Researcher: The target is a DUF985 domain-containing protein from Actinomycetes, possibly just one domain of it. The site is a helix near its C-terminal end and the neighbouring loops.

Target sequence: MNSHESDEQDGTATAEALAAHFSLTPLPREGGRFRRLWAGPPRADGRPEGTAIVMLLTASPDDYSALHRLPSDEIWHHYLGDPLHLLLLHPDGTATTPVLGPDVLGAGQHVQLTVPAGTWMGARVAPGGAWTLFGCTMAPGYTDAGYEHGDAEALARAHPRHAATIRELGR

Starting minibinder, 64 residues: SYSEAELEFIAAFAEADKKDDGEALDALDEKAKGDPSLMAVYYLSISMSDAELERFGEEARRQL

Structure prediction before any mutation:
Amino acid sequence: MNSHESDEQDGTATAEALAAHFSLTPLPREGGRFRRLWAGPPRADGRPEGTAIVMLLTASPDDYSALHRLPSDEIWHHYLGDPLHLLLLHPDGTATTPVLGPDVLGAGQHVQLTVPAGTWMGARVAPGGAWTLFGCTMAPGYTDAGYEHGDAEALARAHPRHAATIRELGR
Amino acid sequence: SYSEAELEFIAAFAEADKKDDGEALDALDEKAKGDPSLMAVYYLSISMSDAELERFGEEARRQL
Repeated sequence: MNSHESDEQDGTATAEALAAHFSLTPLPREGGRFRRLWAGPPRADGRPEGTAIVMLLTASPDDYSALHRLPSDEIWHHYLGDPLHLLLLHPDGTATTPVLGPDVLGAGQHVQLTVPAGTWMGARVAPGGAWTLFGCTMAPGYTDAGYEHGDAEALARAHPRHAATIRELGR
Repeated sequence: SYSEAELEFIAAFAEADKKDDGEALDALDEKAKGDPSLMAVYYLSISMSDAELERFGEEARRQL
């Protein structure tokens, strides 16, 4: 058995075991699988004071966090598995490509990354990786009403350097 | 060290980016698809600041 094929089988089996362990379900529009593990008490406007989810992405071609924007800051937390590549398209028109992962001192990866409100964000498991288990927290908490799905062609036209990555993160 | 194909890609990408040439960037993106070595330099290039990418392109041209 060659090492590469065994690693892929082990990674896939581990990812599915994690999905089962956390009872993860598909996240509509955005993609990936998730479960909300905590929500704070409701505010006067009905939003939770905060929310926290666990989320899983794999190397499967359709398994990515599609470009979307939220009205509150969202903090991304690396928990287990391979690094996760993010694309952030900021309100001032600039773009950054941070990596969520454990190699803080060597590769400058982030174990915790704040995405400010109004930033378009998308993510995919790093090339060569099999899966990433991570968390997202928000305060005020997530609601479906706040979710804005990205128009990949419009965003690609606005960000030529990143157009290919934007289109790959379109849905 | 980068291969000749990688150096050509880096130089062309940096030039197209400096000119804000979306059509040239799209063509380079298509060229990189399915080629792991070109995809690696693509990811490096899009992660750089403008000044870093310009230097990256200049150094690639010097090696060609």

How do they meet?

Modeller: The target presents Pro160, Arg161 and His162 in a loop, then a helix running from Ala163 through Glu168, with Thr97 and Pro127 in other loops. Any residue numbered above 64 is the target's; the rest are the binder's. Every structure and binding effect here, however plausible, is computed rather than measured.

Researcher: Binder Leu53, in helix 4, grazes target Arg161. Suppose someone swaps Leu53 to Phe. Is that an upgrade?

Modeller: No, a large predicted downgrade. The mutant has no reliable placement on the target. A rigid aromatic ring may be too bulky beside Arg161.

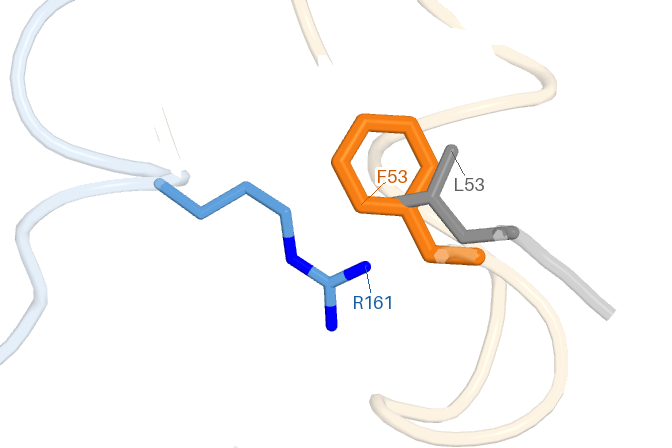
Leu53 to Phe near target Arg161, with the old side chain gray, the new one orange and target residues blue. Dashes in these pictures mark polar contacts in a single prediction; only those that persist from model to model count as bonds in the text.

Researcher: Loop residue Asp20 lightly contacts Pro160. What is the expected outcome of Asp20 to Trp?

Modeller: Probably diminished binding, with an uncertain pose. This loop position may be ill suited to a large, mostly nonpolar ring.

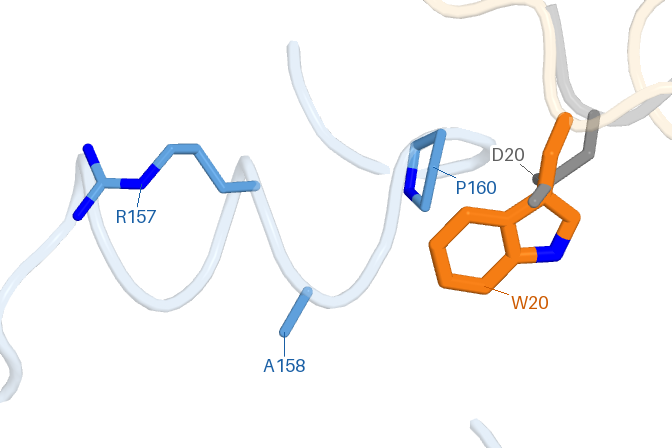
Asp20 to Trp, with target Arg157, Ala158 and Pro160.

Researcher: Take Phe13 to His, Gly22 to Asn and Ile46 to Tyr together. Phe13 rests against Arg161, and Gly22 skims Pro160. Ile46 lies against Thr97, Arg161 and His162, its backbone hydrogen-bonding to His162. Does this mutant outperform the running best?

Modeller: No, it is predicted to underperform badly, with no dependable pose. Added bulk or lost nonpolar contact could be responsible, but the substitutions can't be separated.

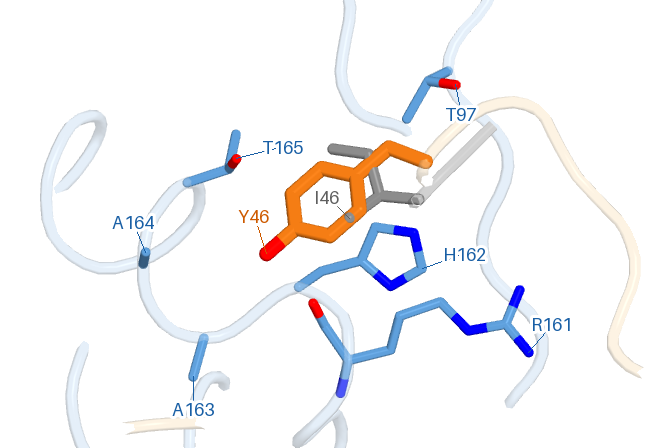
Ile46 to Tyr, overlaid on the earlier design's pose, with target Thr97 and Arg161 through Thr165.

Researcher: Phe13 to Gln alone, replacing the helix 1 ring against Arg161: good idea or bad idea?

Modeller: Bad idea; predicted binding drops and the placement becomes unclear. Arginine's flat, charged end and long stem sit well against an aromatic face, which glutamine presumably can't replace.

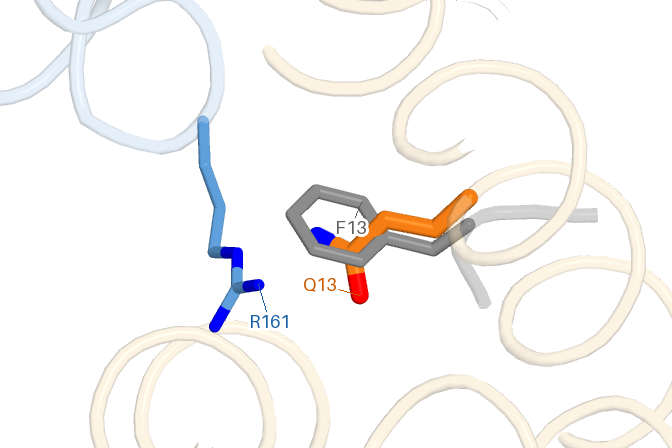
Phe13 to Gln beside target Arg161.

Researcher: In helix 2, Leu25 leans on Pro160 and Asp29 on Ala164, while the backbone of loop residue Met48 hydrogen-bonds to Arg161. Does combining Leu25 to Lys, Asp29 to Ala and Met48 to Val improve or worsen binding?

Modeller: It worsens predicted binding greatly, leaving no trustworthy pose. Lysine may be a poor partner for the nonpolar proline, and branched valine could strain the loop, but neither effect is isolated.

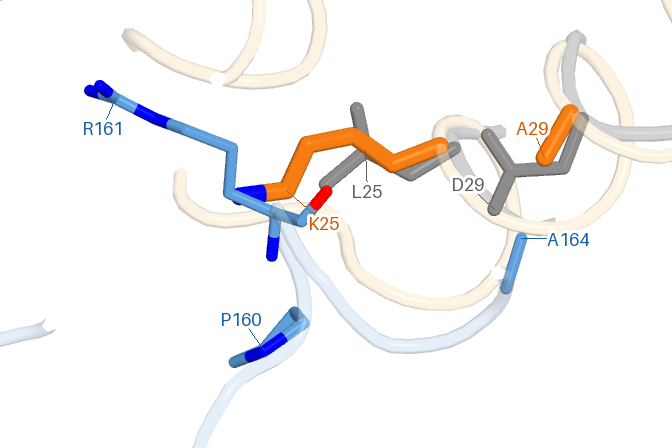
Leu25 to Lys and Asp29 to Ala, overlaid on the earlier design's pose, with target Pro160, Arg161 and Ala164.

Researcher: Suppose the only change is Asp29 to Lys, at that Ala164 contact. Would that be an upgrade?

Modeller: No, a predicted downgrade, although lysine keeps the contact and adds a salt bridge to Glu168. An exposed ion pair may not repay the cost of shedding water and restraining a long side chain.

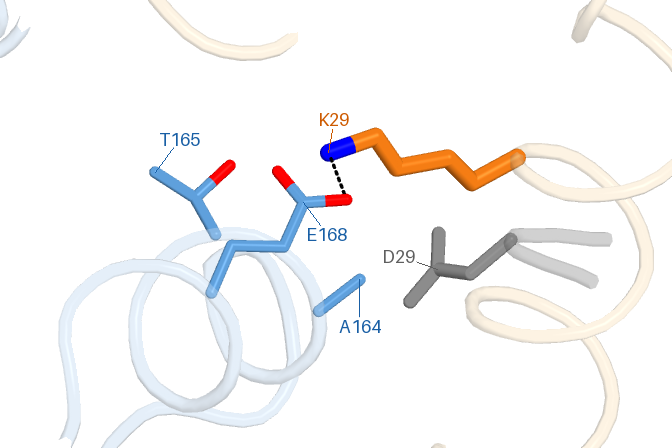
Asp29 to Lys, with target Ala164, Thr165 and Glu168.

Researcher: Tyr42, in helix 3, hydrogen-bonds to Thr165, including its backbone. What should we expect from Tyr42 to Leu?

Modeller: Probably unchanged binding, and the running best stays. Leucine makes no lasting target contact, so those hydrogen bonds seem to add little, perhaps because water serves equally well.

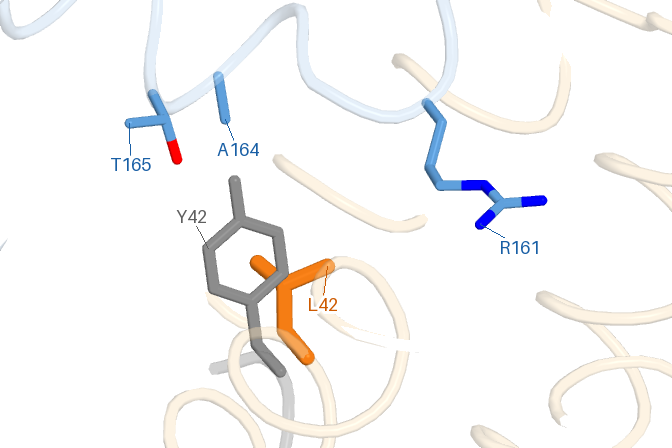
Tyr42 to Leu, with target Arg161, Ala164 and Thr165.

Researcher: Ser47, at the end of helix 3, brushes Thr97. Does the Ser47 to His mutant beat the running best?

Modeller: No, its predicted binding is far poorer, and its position on the target is unresolved. There may be room for only a small side chain here.

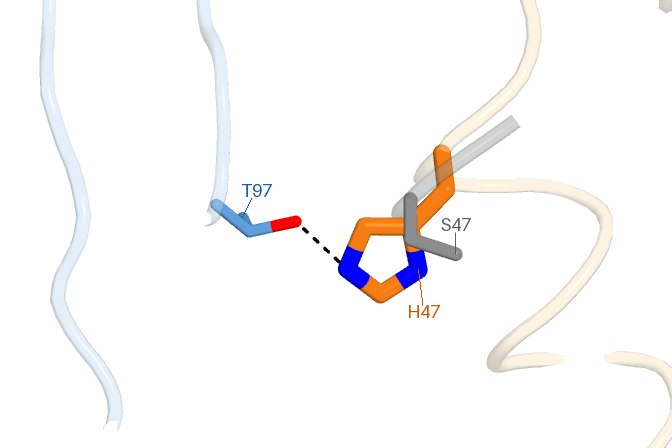
Ser47 to His beside target Thr97.

Researcher: Glu4, in helix 1, has no regular target partner, and Asp20 just reaches Pro160. Glu4 to Arg with Asp20 to Gln: good idea or bad?

Modeller: Good idea; predicted affinity rises, and this becomes the running best. Arg4 has no partner either, Gln20 still grazes Pro160, and Ile46 loses its backbone hydrogen bond to His162. The contacts don't explain the gain. Reducing the binder's negative charge might help, but neither substitution can claim the credit.

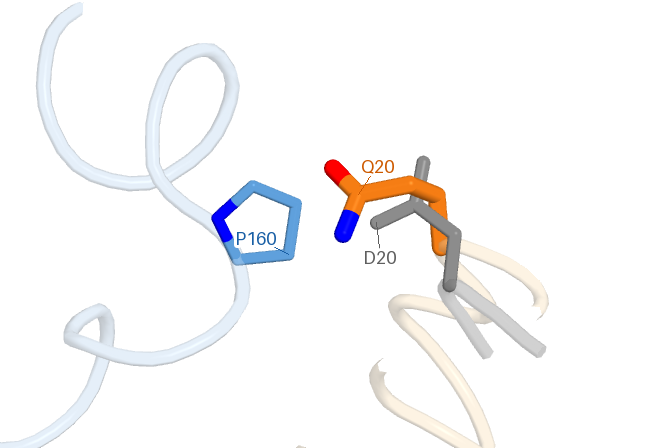
Asp20 to Gln beside target Pro160.

Researcher: Asp17 lies against Arg161 and forms a salt bridge with it, Gln20 skims Pro160, and Asp26 pairs with Arg167. Do Asp17 to Glu, Gln20 to Glu and Asp26 to Asn together improve or worsen binding?

Modeller: They worsen it sharply in the prediction, and no convincing pose emerges. One acid gets longer, another is neutralized, and negative charge returns at position 20. Disturbed arginine pairing is a plausible cause, though unproven.

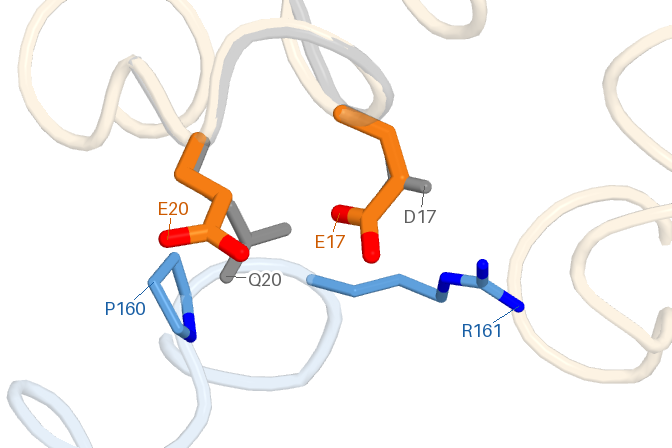
Asp17 to Glu and Gln20 to Glu, overlaid on the earlier design's pose, with target Pro160 and Arg161.

Researcher: Met39, in helix 3, makes no consistent target contact. Would Met39 to Arg be an upgrade?

Modeller: No, a predicted downgrade. Arg39 finds no partner, Tyr42 loses its hydrogen bonds to Thr165, and Ile46 slips off His162. That suggests an indirect shift in how helix 3 sits.

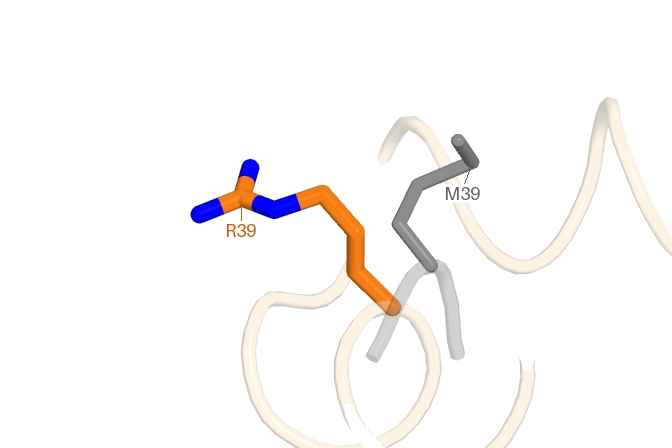
Met39 to Arg, with no target residue near enough to be drawn.

Researcher: Ile46 currently nestles against Arg161 and His162. What is the expected outcome of Ile46 to Asn?

Modeller: Probably diminished binding. Asn46 touches only His162. Asp17 no longer lies snugly against Arg161, and Tyr42 lets go of Thr165. Lys33 gains a salt bridge to Glu168 and Tyr43 meets His85, apparently without compensating. Isoleucine's compact, nonpolar shape likely helps seat the binder.

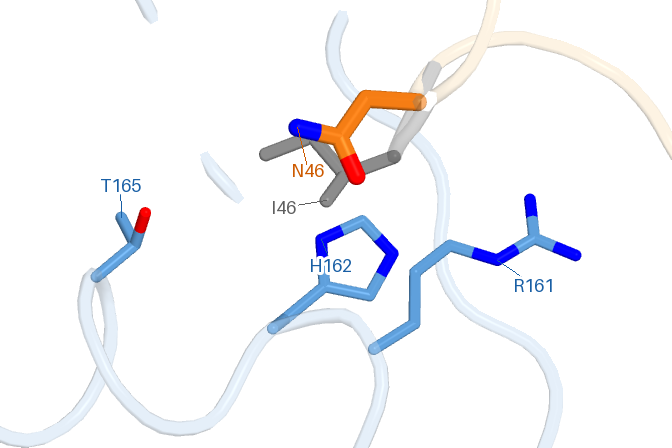
Ile46 to Asn, with target Arg161, His162 and Thr165.

Researcher: Now Ser1 to Gly, Asp29 to Ala and Met39 to Arg. Of the old residues, only Asp29 consistently meets the target, at Ala164. Does this mutant outperform the running best?

Modeller: Yes, it is predicted to, and it takes over as the running best. Gly1 and Arg39 have no stable partners, Ala29 only brushes Ala164, and Tyr42 loses its hydrogen bond to the Thr165 backbone. Removing an acid near Glu168 may ease repulsion. Still, Arg39 fared worse alone and Ala29 appeared in a much poorer mutant, so the gain belongs to the combination.

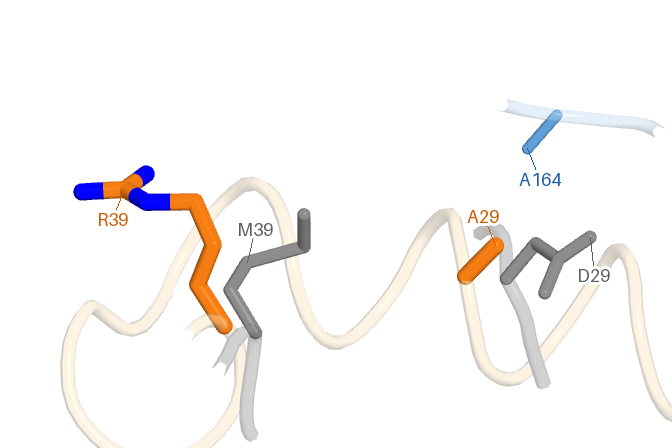
Asp29 to Ala and Met39 to Arg, with target Ala164.

Researcher: Gln20 grazes Pro160, Asp26 has its salt bridge to Arg167, and Leu53 grazes Arg161. Gln20 to Arg, Asp26 to Glu and Leu53 to Met: good idea or bad?

Modeller: Bad idea; predicted binding drops. Glu26 keeps the salt bridge and also settles against Ala163 and Arg167, while Arg20 and Met53 retain the light contacts. Nothing there explains the decline, though all three new side chains are more flexible and may cost more to hold still.

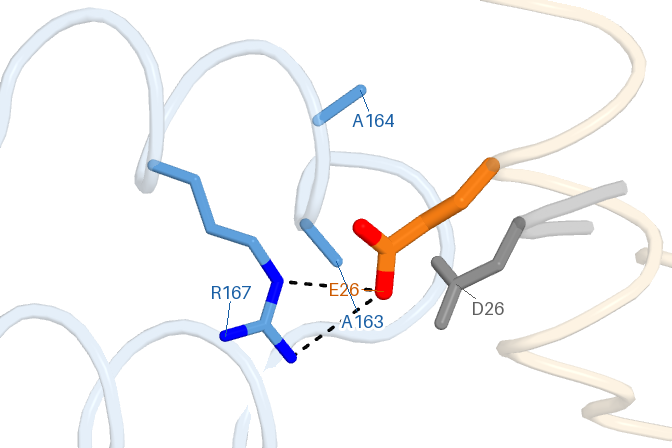
Asp26 to Glu, with target Ala163, Ala164 and Arg167.

Researcher: Ser47 lightly touches Thr97, and loop residue Ser49 does the same with Arg161. Does Ser47 to Gln with Ser49 to Asp improve or worsen binding?

Modeller: It worsens predicted binding. Both contacts stay faint, Asp49 forms no salt bridge, and Tyr42 loses its remaining hydrogen bond to Thr165. Crowding at position 47 would fit the histidine result, but Asp49 could also be responsible.

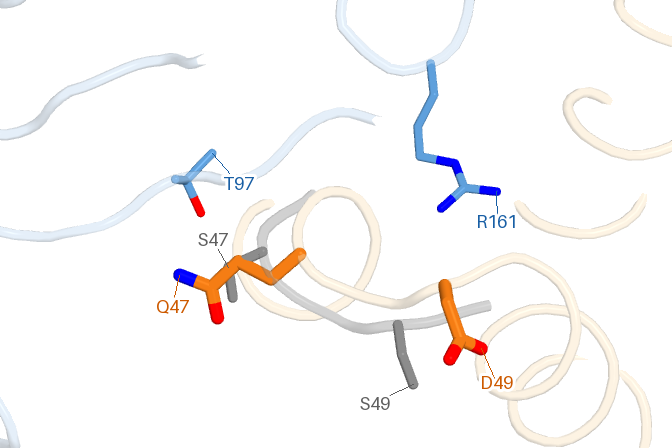
Ser47 to Gln and Ser49 to Asp, with target Thr97 and Arg161.

Researcher: Lys33, in helix 2, only just reaches Glu168. Suppose we try Lys33 to Ala. Is that an upgrade?

Modeller: No, more of a wash in the prediction, so Lys33 stays. Alanine gives up the contact, which was probably too slight to matter.

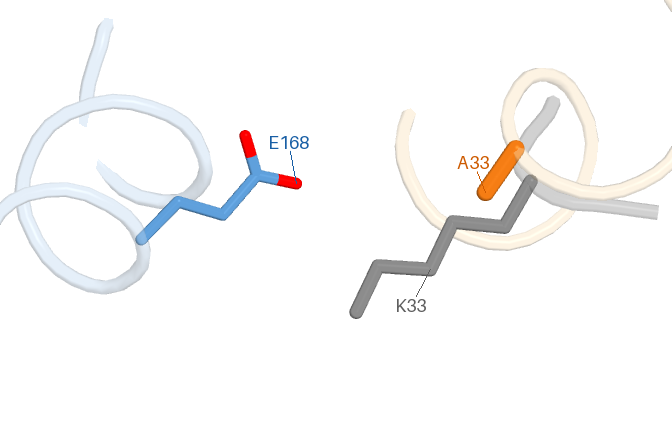
Lys33 to Ala near target Glu168.

Researcher: Tyr43, in helix 3, rests on Pro127. What is the expected outcome of Tyr43 to Leu?

Modeller: Probably improved binding, making this the running best. Leu43 only skims Pro127. A smaller side chain that suits helices may let helix 3 settle better; in this model Arg39 forms a salt bridge with Glu168, and Tyr42 and Ile46 regain their lost hydrogen bonds.

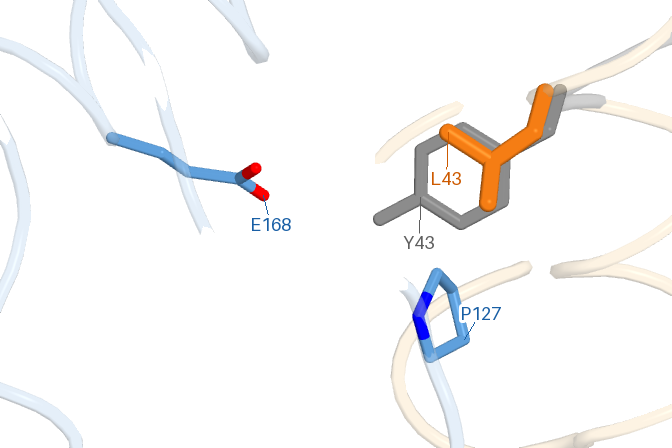
Tyr43 to Leu, with target Pro127 and Glu168.

Researcher: Which design comes out best overall?

Modeller: That one, carrying Ser1 to Gly, Glu4 to Arg, Asp20 to Gln, Asp29 to Ala, Met39 to Arg and Tyr43 to Leu. Its predicted binding is far better than the starting design's, and its interface is modelled with confidence.

Final sequence: GYSRAELEFIAAFAEADKKQDGEALDALAEKAKGDPSLRAVYLLSISMSDAELERFGEEARRQL

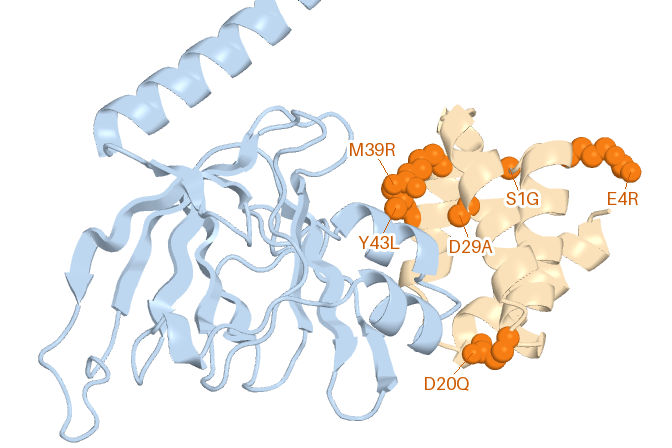
The whole final complex, with the target pale blue, the binder pale orange and side chains that differ from the start as orange spheres.

Researcher: So what does this target want from a binder?

Modeller: The predictions favor surrounding target Arg161: an aromatic ring at binder position 13, aliphatic side chains at 46 and 53, aspartates at 17 and 50, and a backbone hydrogen bond from 48. Ile46 also holds His162, nonpolar Leu25 covers Pro160, and Asp26 pairs with Arg167. Support for positions 17, 25, 26, 48 and 50 comes only from modelled contacts or combined substitutions.

Around that core, they favor leucine over tyrosine at 43 and, in combination, neutral residues at 20 and 29 with arginines at 4 and 39. Tyr42 and Lys33 appear replaceable. They disfavor large rings at 20, 47 and 53, polar amides at 13 and 46, and lysine at 29, even with its extra salt bridge.